# Editing a minibinder against a bacterial muconolactone isomerase domain-containing protein

The starting design is a 66-residue, three-helix minibinder that rests its second and third helices against a bacterial muconolactone isomerase domain-containing protein.

Target: MIAIGHLTESGLSPTDRHSVMLQEVPATLKLYLDGKIDQWFAKPDQTGVIFILNVTDVEEAKNLLEALPLGIAGMMEFDLIPVGPLSPLRMLIS

Starting design: SLFELAAAGVSFSKVLQLITIFFFMAYDPKSLSSPGEALREFLRFMEEALEPVLEVVREKRRKRNQ

This is the structural model for those sequences.
Amino acid sequence: MIAIGHLTESGLSPTDRHSVMLQEVPATLKLYLDGKIDQWFAKPDQTGVIFILNVTDVEEAKNLLEALPLGIAGMMEFDLIPVGPLSPLRMLIS
Amino acid sequence: SLFELAAAGVSFSKVLQLITIFFFMAYDPKSLSSPGEALREFLRFMEEALEPVLEVVREKRRKRNQ
């Protein structure tokens, strides 16, 4: 599953942003170590992050992301995109 | 300290990438226009994030040993 995160209007405060971003780092790492997040990428405009989640259930993904410090603070929202392996696409082409 | 990341099987480059992502979201892009200032602020952010990161790694290792 792909999670595309963007900063909300409340996430634009410089002082609150610094403190919450510091807390977000270890919380995100914990999800990685628990096998829930496989990869992360920066959005080029510095307004968000992209996670590759090792989660198939949308409700589980929402619960995990909403429990992160930015989610608790209402500073980030995520768009969830279910993705599958390329095998279904390969069968369609062949 | 970096030895603790390696002992837990955590790639330093993955941790660095994570810190970098949230650093750029935490700071005003204007204040990052000077290469020297940007590096200094990044190192400060990294120092501040390092101990909480290590605590997560230590907790994971503690559970593994139980």

In binder helix 2, Leu18, Ile21, Phe22 and Met25 cover a largely hydrophobic target surface spanning helical residues Met21, Val25 and Leu29 and strand residues around Trp40. Binder helix 3 follows the target from His18 to Asp34. All structures and binding outcomes here are computed, with nothing measured.

The parent is the best design so far. Target residues are labelled as such; all others belong to the binder.

## Trial 1: Gln17Asn, Phe24Arg, Met25Leu, Asp28Pro

Gln17 hydrogen-bonds to the target Trp40 backbone, Phe24 lies against target Gln46, and Asp28 grazes target Arg17. Met25 contacts target Leu7, Met21, Gly48 and Met76.

Predicted binding is stronger, and this variant becomes the parent. Leu25 trades target Met76 for Thr47, and its backbone hydrogen-bonds to target Arg17, while Asn17 loses the bond Gln17 made. Leucine may fit better, or proline may steady the loop, but neither effect is isolated.

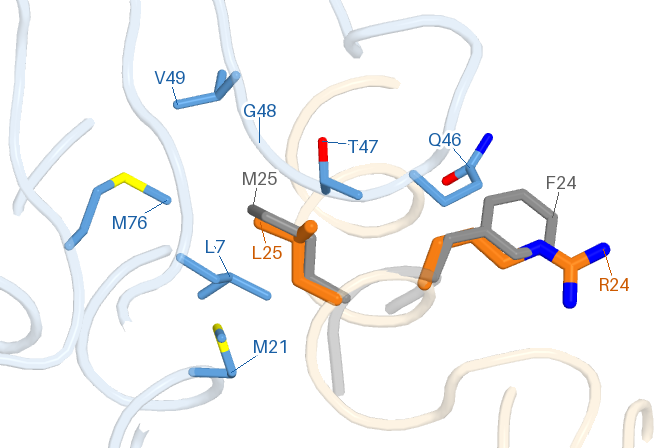
Met25Leu and Phe24Arg near target Leu7, Met21 and Gln46, with old side chains gray, new ones orange and target residues blue. These views use one predicted model apiece and draw its polar contacts as dashes; only those that persist from model to model count as bonds in the text.

## Trial 2: Tyr27Arg, Glu48Gln, Ala49Gly, Lys60Glu

Tyr27 and Glu48 hydrogen-bond to target His18, Ala49 brushes target Leu22, and Lys60 forms a salt bridge with target Asp34.

The modelled interface deteriorates, so the parent stays. Arg27 finds no stable partner, and Glu60 brings negative charge near target Asp34. Losing the tyrosine contact is a plausible cost, as is a helix-loosening glycine.

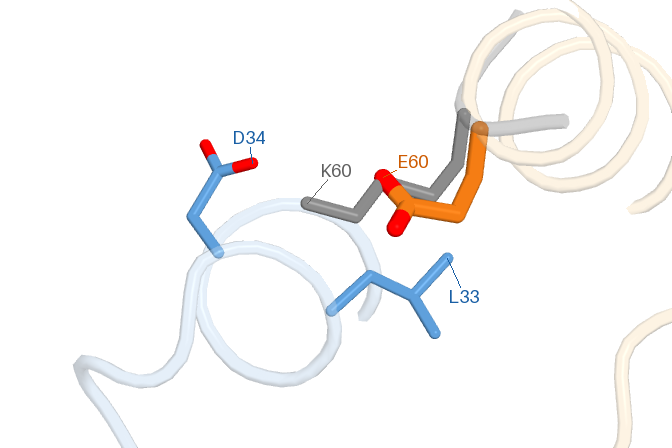
Lys60Glu beside target Leu33 and Asp34.

## Trial 3: Ile21Phe, Phe22Gln

Ile21 sits on target Trp40, Phe41, Ala42 and Val49; Phe22 meets target Met21, Glu24, Val25 and Leu70.

With this pair, predicted binding is weaker. Phe21 additionally reaches target Phe51, while Gln22 hydrogen-bonds to target Thr28 but loses target Leu70. Burying a polar amide may cost more than its new bond repays.

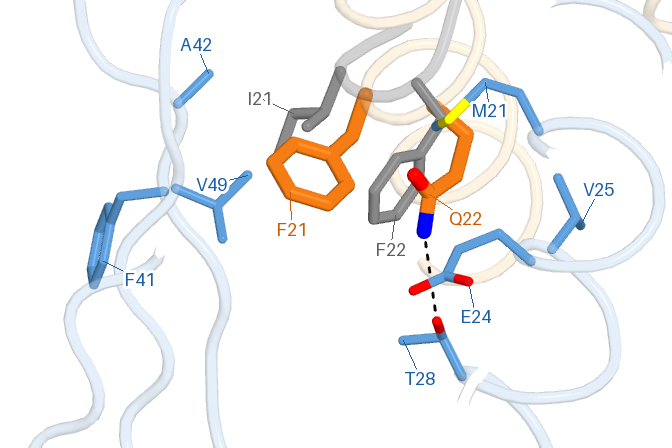
Ile21Phe and Phe22Gln among target Val25, Thr28, Phe41 and Val49.

## Trial 4: Phe3Glu, Asn17Gln, Val53Ser, Val57Ala

Val53 contacts target Leu29. Asn17 only skims target Trp40, as Val57 does target Leu29 and Leu33, and Phe3 has no lasting target contact.

Predicted binding is far weaker, and the binder cannot be placed reliably. Removing three hydrophobic side chains may undermine both its fold and the seating of helix 3.

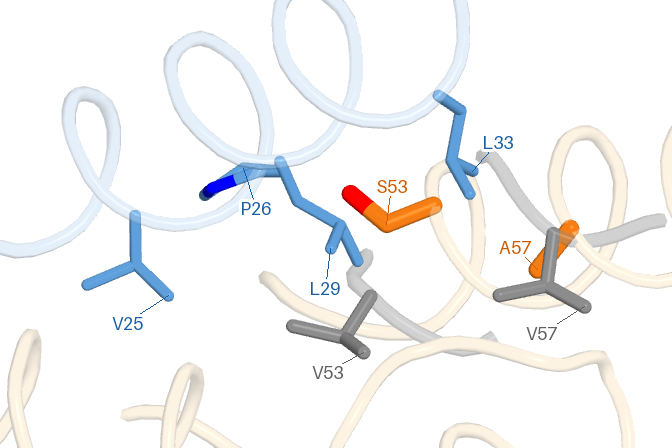
Val53Ser and Val57Ala near target Leu29 and Leu33, with the variant overlaid on the parent's pose.

## Trial 5: Asn17Thr, Pro29Ala, Leu43Ser, Glu55Ala

Asn17 lightly touches target Trp40; the other three make no consistent target contact.

Predicted binding is essentially unchanged, and the parent is kept. Thr17 settles against target Trp40, while the rest remain unengaged. These positions appear tolerant, although opposing effects could cancel.

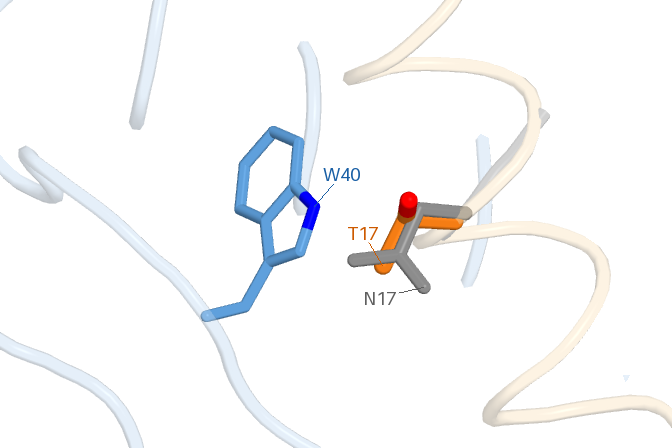
Asn17Thr beside target Trp40.

## Trial 6: Val10Trp, Phe45Met

Val10, in a loop, grazes target Leu29 and Leu33. Phe45, in helix 3, covers target Met21, Leu22 and Val25.

The modelled interface deteriorates. Trp10 engages target Leu29, Tyr32 and Leu33, but Met45 retains only target Leu22, and the hydrogen bonds from Tyr27 and Glu48 to target His18 disappear. Methionine may cover this patch less well than a flat ring, or tryptophan may shift the binder.

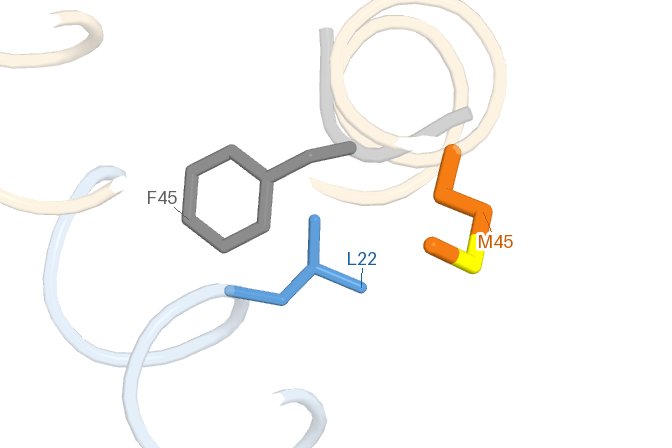
Phe45Met beside target Leu22, with the parent overlaid on the new pose.

## Trial 7: Ile21Leu, Lys60Glu

Ile21 rests on the target's strands. Lys60 hydrogen-bonds to the target Leu33 backbone and pairs with target Asp34.

Little changes in predicted binding, so the parent stands. Leu21 keeps target Trp40, Ala42 and Val49, while Glu60 loses both polar interactions. The salt bridge therefore seems dispensable, which points toward the other edits in trial 2.

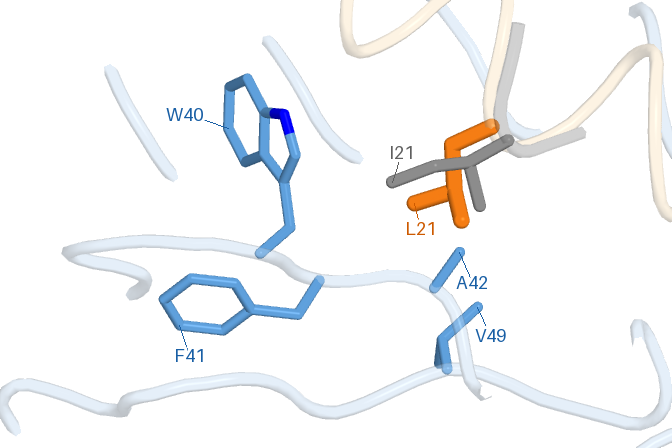
Ile21Leu against target Trp40, Phe41, Ala42 and Val49.

## Trial 8: Ala26Asp, Val56Trp

Ala26 touches target Met21, and Val56 nestles among target Pro26, Leu29 and Lys30.

The modelled interface deteriorates sharply. Asp26 gains a salt bridge with target Arg17 and a hydrogen bond to target His18, but Tyr27 and Glu48 lose their bonds to that histidine. Trp56 leaves target Pro26 and Leu29 for Leu33. Both sites may need compact side chains, though either edit could dominate.

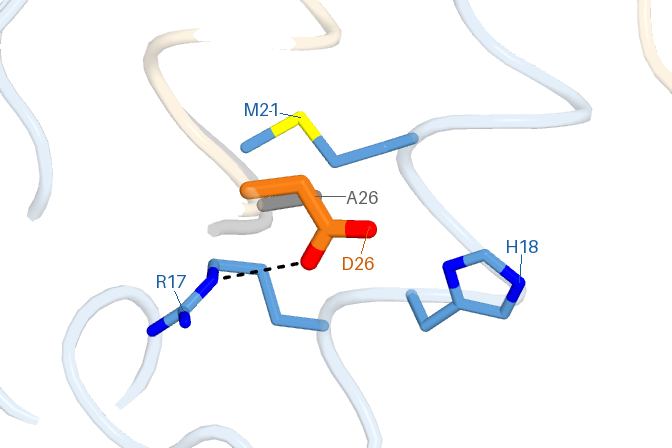
Ala26Asp near target Arg17, His18 and Met21.

## Trial 9: Val10Ala, Leu25Asp, Phe45Val, Lys60Gln

Leu25 contacts target Leu7, Met21, Thr47 and Gly48, and Phe45 covers target Met21, Leu22 and Val25. Val10 brushes target Leu33, which Lys60 also contacts.

Predicted binding is much weaker, and no dependable bound arrangement emerges. Likely causes are a charge in the hydrophobic site of Leu25 and the loss of the Phe45 ring.

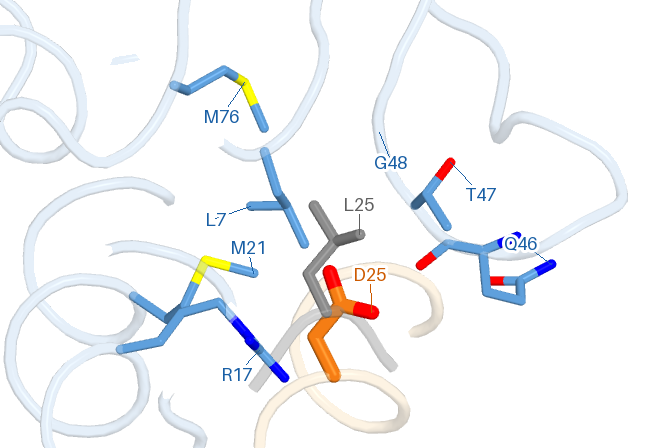
Leu25Asp among target Leu7, Met21, Thr47 and Gly48.

## Trial 10: Glu51Ala, Arg61Ile

Glu51 and Arg61 lie in helix 3, neither in sustained contact with the target.

The modelled interface improves, and both edits carry forward. The new residues also stay off the target. Elsewhere, Val10 gains target Tyr32, Ala26 target Arg17 and Pro29 target Gln46, while the Lys60 salt bridge and Leu25 backbone bond go. The contacts give no direct explanation; alanine may stabilize the helix.

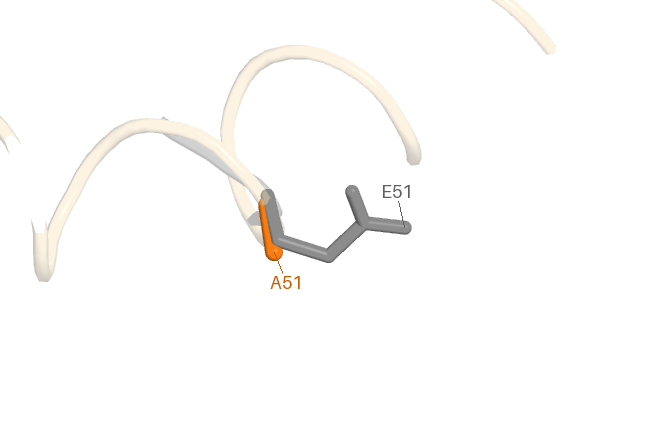
Glu51Ala, with no target residue close enough to show.

## Trial 11: Pro28Arg, Phe45Trp

In the new parent, Pro28 leans on target Arg17, and Phe45 still covers target Met21, Leu22 and Val25.

Predicted binding comes out weaker. Arg28 reaches target Leu7 and Gln46, but Trp45 misses target Val25, and Phe22 loses target Met21. The larger ring may disturb neighboring packing, and removing proline may loosen the loop.

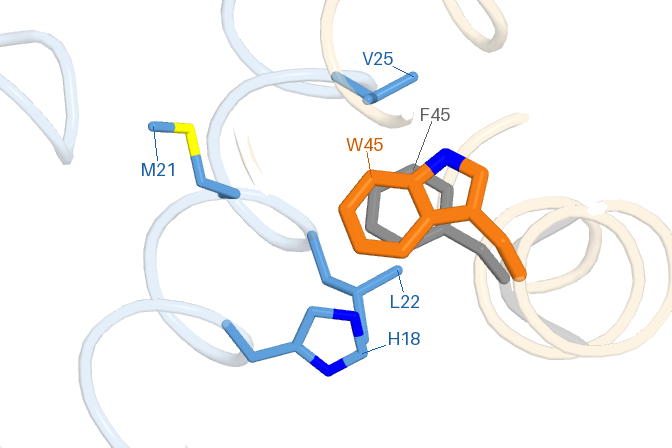
Phe45Trp beside target His18, Met21, Leu22 and Val25.

## Trial 12: Leu5Phe, Glu41Leu

Neither Leu5 in helix 1 nor Glu41 in helix 3 holds a target contact.

Predicted binding is stronger, making this the parent. Phe5 and Leu41 remain outside the interface, while Val10 gains target Leu29, Leu25 gains target Leu7, and Ala26 releases target Arg17. Better packing within the binder is one possible reason.

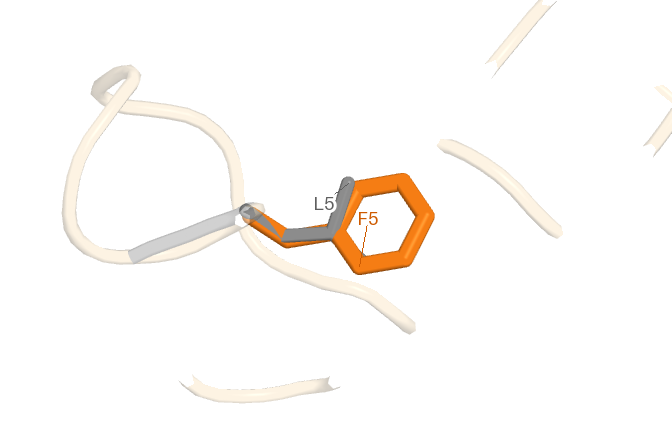
Leu5Phe, with no target residue near enough to draw.

## Trial 13: Ser33Arg, Glu55Pro

Ser33 is in a loop and Glu55 in helix 3, both without a regular target partner.

The modelled interface deteriorates greatly. Neither replacement engages the target, yet Val10 loses target Leu29 and Leu33, and Asn17 loses a hydrogen bond it makes to target Trp40 in this parent. Alanine at position 55 is tolerated in trial 5, so helix disruption by proline is a likely cause, though Arg33 may contribute.

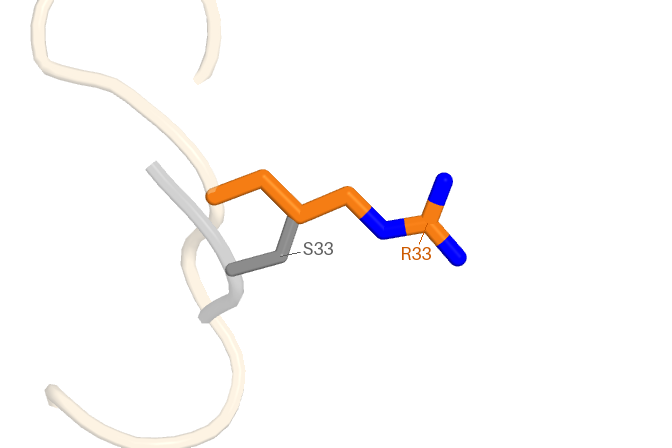
Ser33Arg, with the parent overlaid on the new pose and no target residue nearby.

## Trial 14: Val10Ile, Phe22Met, Arg24His, Glu48Gln

Val10 contacts target Leu29, Tyr32 and Leu33, and Phe22 contacts target Met21, Glu24, Val25, Val49 and Leu70. Arg24 skims target Gln46, and Glu48 hydrogen-bonds to target His18.

Predicted binding holds about level, and the parent remains. Ile10 adds target Trp40, His24 hydrogen-bonds to target Gln46, and Gln48 preserves the histidine bond. The gains may offset Met22 losing target Val49 and Leu70.

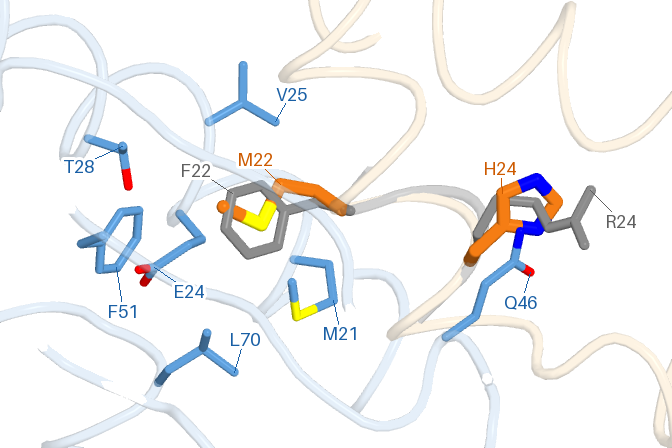
Phe22Met and Arg24His near target Met21, Val25, Gln46 and Leu70.

## Trial 15: Lys14Tyr, Ala49Ser

Lys14 lies along target Tyr32 and Trp40, hydrogen-bonding to target Gln39 and, through its backbone, to target Trp40. Ala49 grazes target Leu22.

Predicted binding is weaker than the parent's. Tyr14 keeps the aromatic neighbors but neither hydrogen bond, and Val53 loses target Leu29. Those losses may matter, as may serine's lower preference for helices.

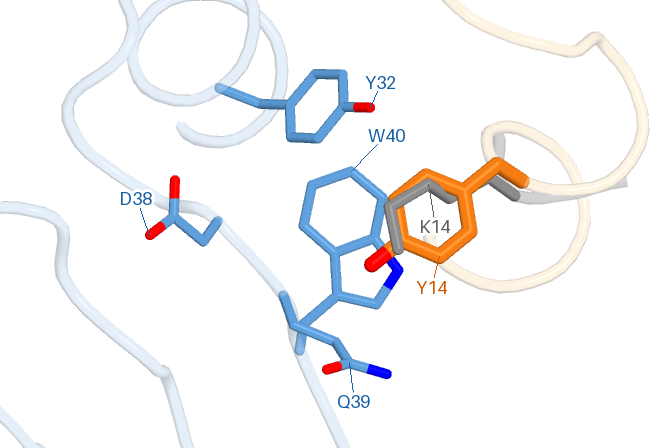
Lys14Tyr beside target Tyr32, Asp38, Gln39 and Trp40.

## Trial 16: Ile21Met, Arg24Glu

Ile21 contacts target Trp40, Phe41 and Ala42, while Arg24 just reaches target Gln46.

The modelled interface is comparable, and the edits are not kept. Met21 adds target Val49 as Phe22 gives it up, and Glu24 stays peripheral. Position 21 seems to accept several aliphatic shapes, and position 24 either charge.

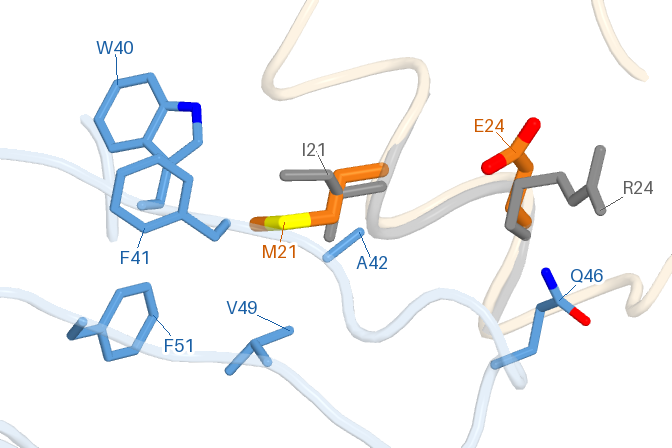
Ile21Met and Arg24Glu near target Trp40, Ala42, Gln46 and Val49.

## The final design

The best design comes from trial 12, with predicted binding far stronger than at the start and a confidently modelled interface. It carries Leu5Phe, Gln17Asn, Phe24Arg, Met25Leu, Asp28Pro, Glu41Leu, Glu51Ala and Arg61Ile.

Final design: SLFEFAAAGVSFSKVLNLITIFFRLAYPPKSLSSPGEALRLFLRFMEEALAPVLEVVREKIRKRNQ

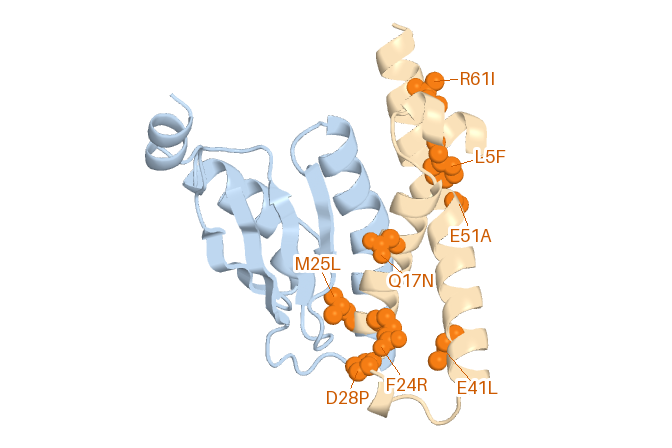
The final complex, with the target pale blue, the binder pale orange and side chains changed from the start as orange spheres.

## What this target wants

The predictions favor a hydrophobic face on helix 2: Leu18, an aliphatic residue at 21, phenylalanine or perhaps methionine at 22, leucine at 25 and a small Ala26. On helix 3, they favor Phe45 over target Met21, Leu22 and Val25, with compact valines at 53 and 56 against target Leu29. At the edges, Lys14 and Asn17 hydrogen-bond around target Trp40, and Tyr27 and Glu48 to target His18. Edits outside the interface can also help, possibly by supporting the fold.

Because every trial combines edits, individual preferences remain inferences. The predictions argue against polar or charged residues at 22, 25 and 26, resizing Phe45, adding bulk at 56, and putting proline within helix 3. They favor preserving the hydrophobic fit and the existing bonds to target His18 over adding polar contacts at their expense.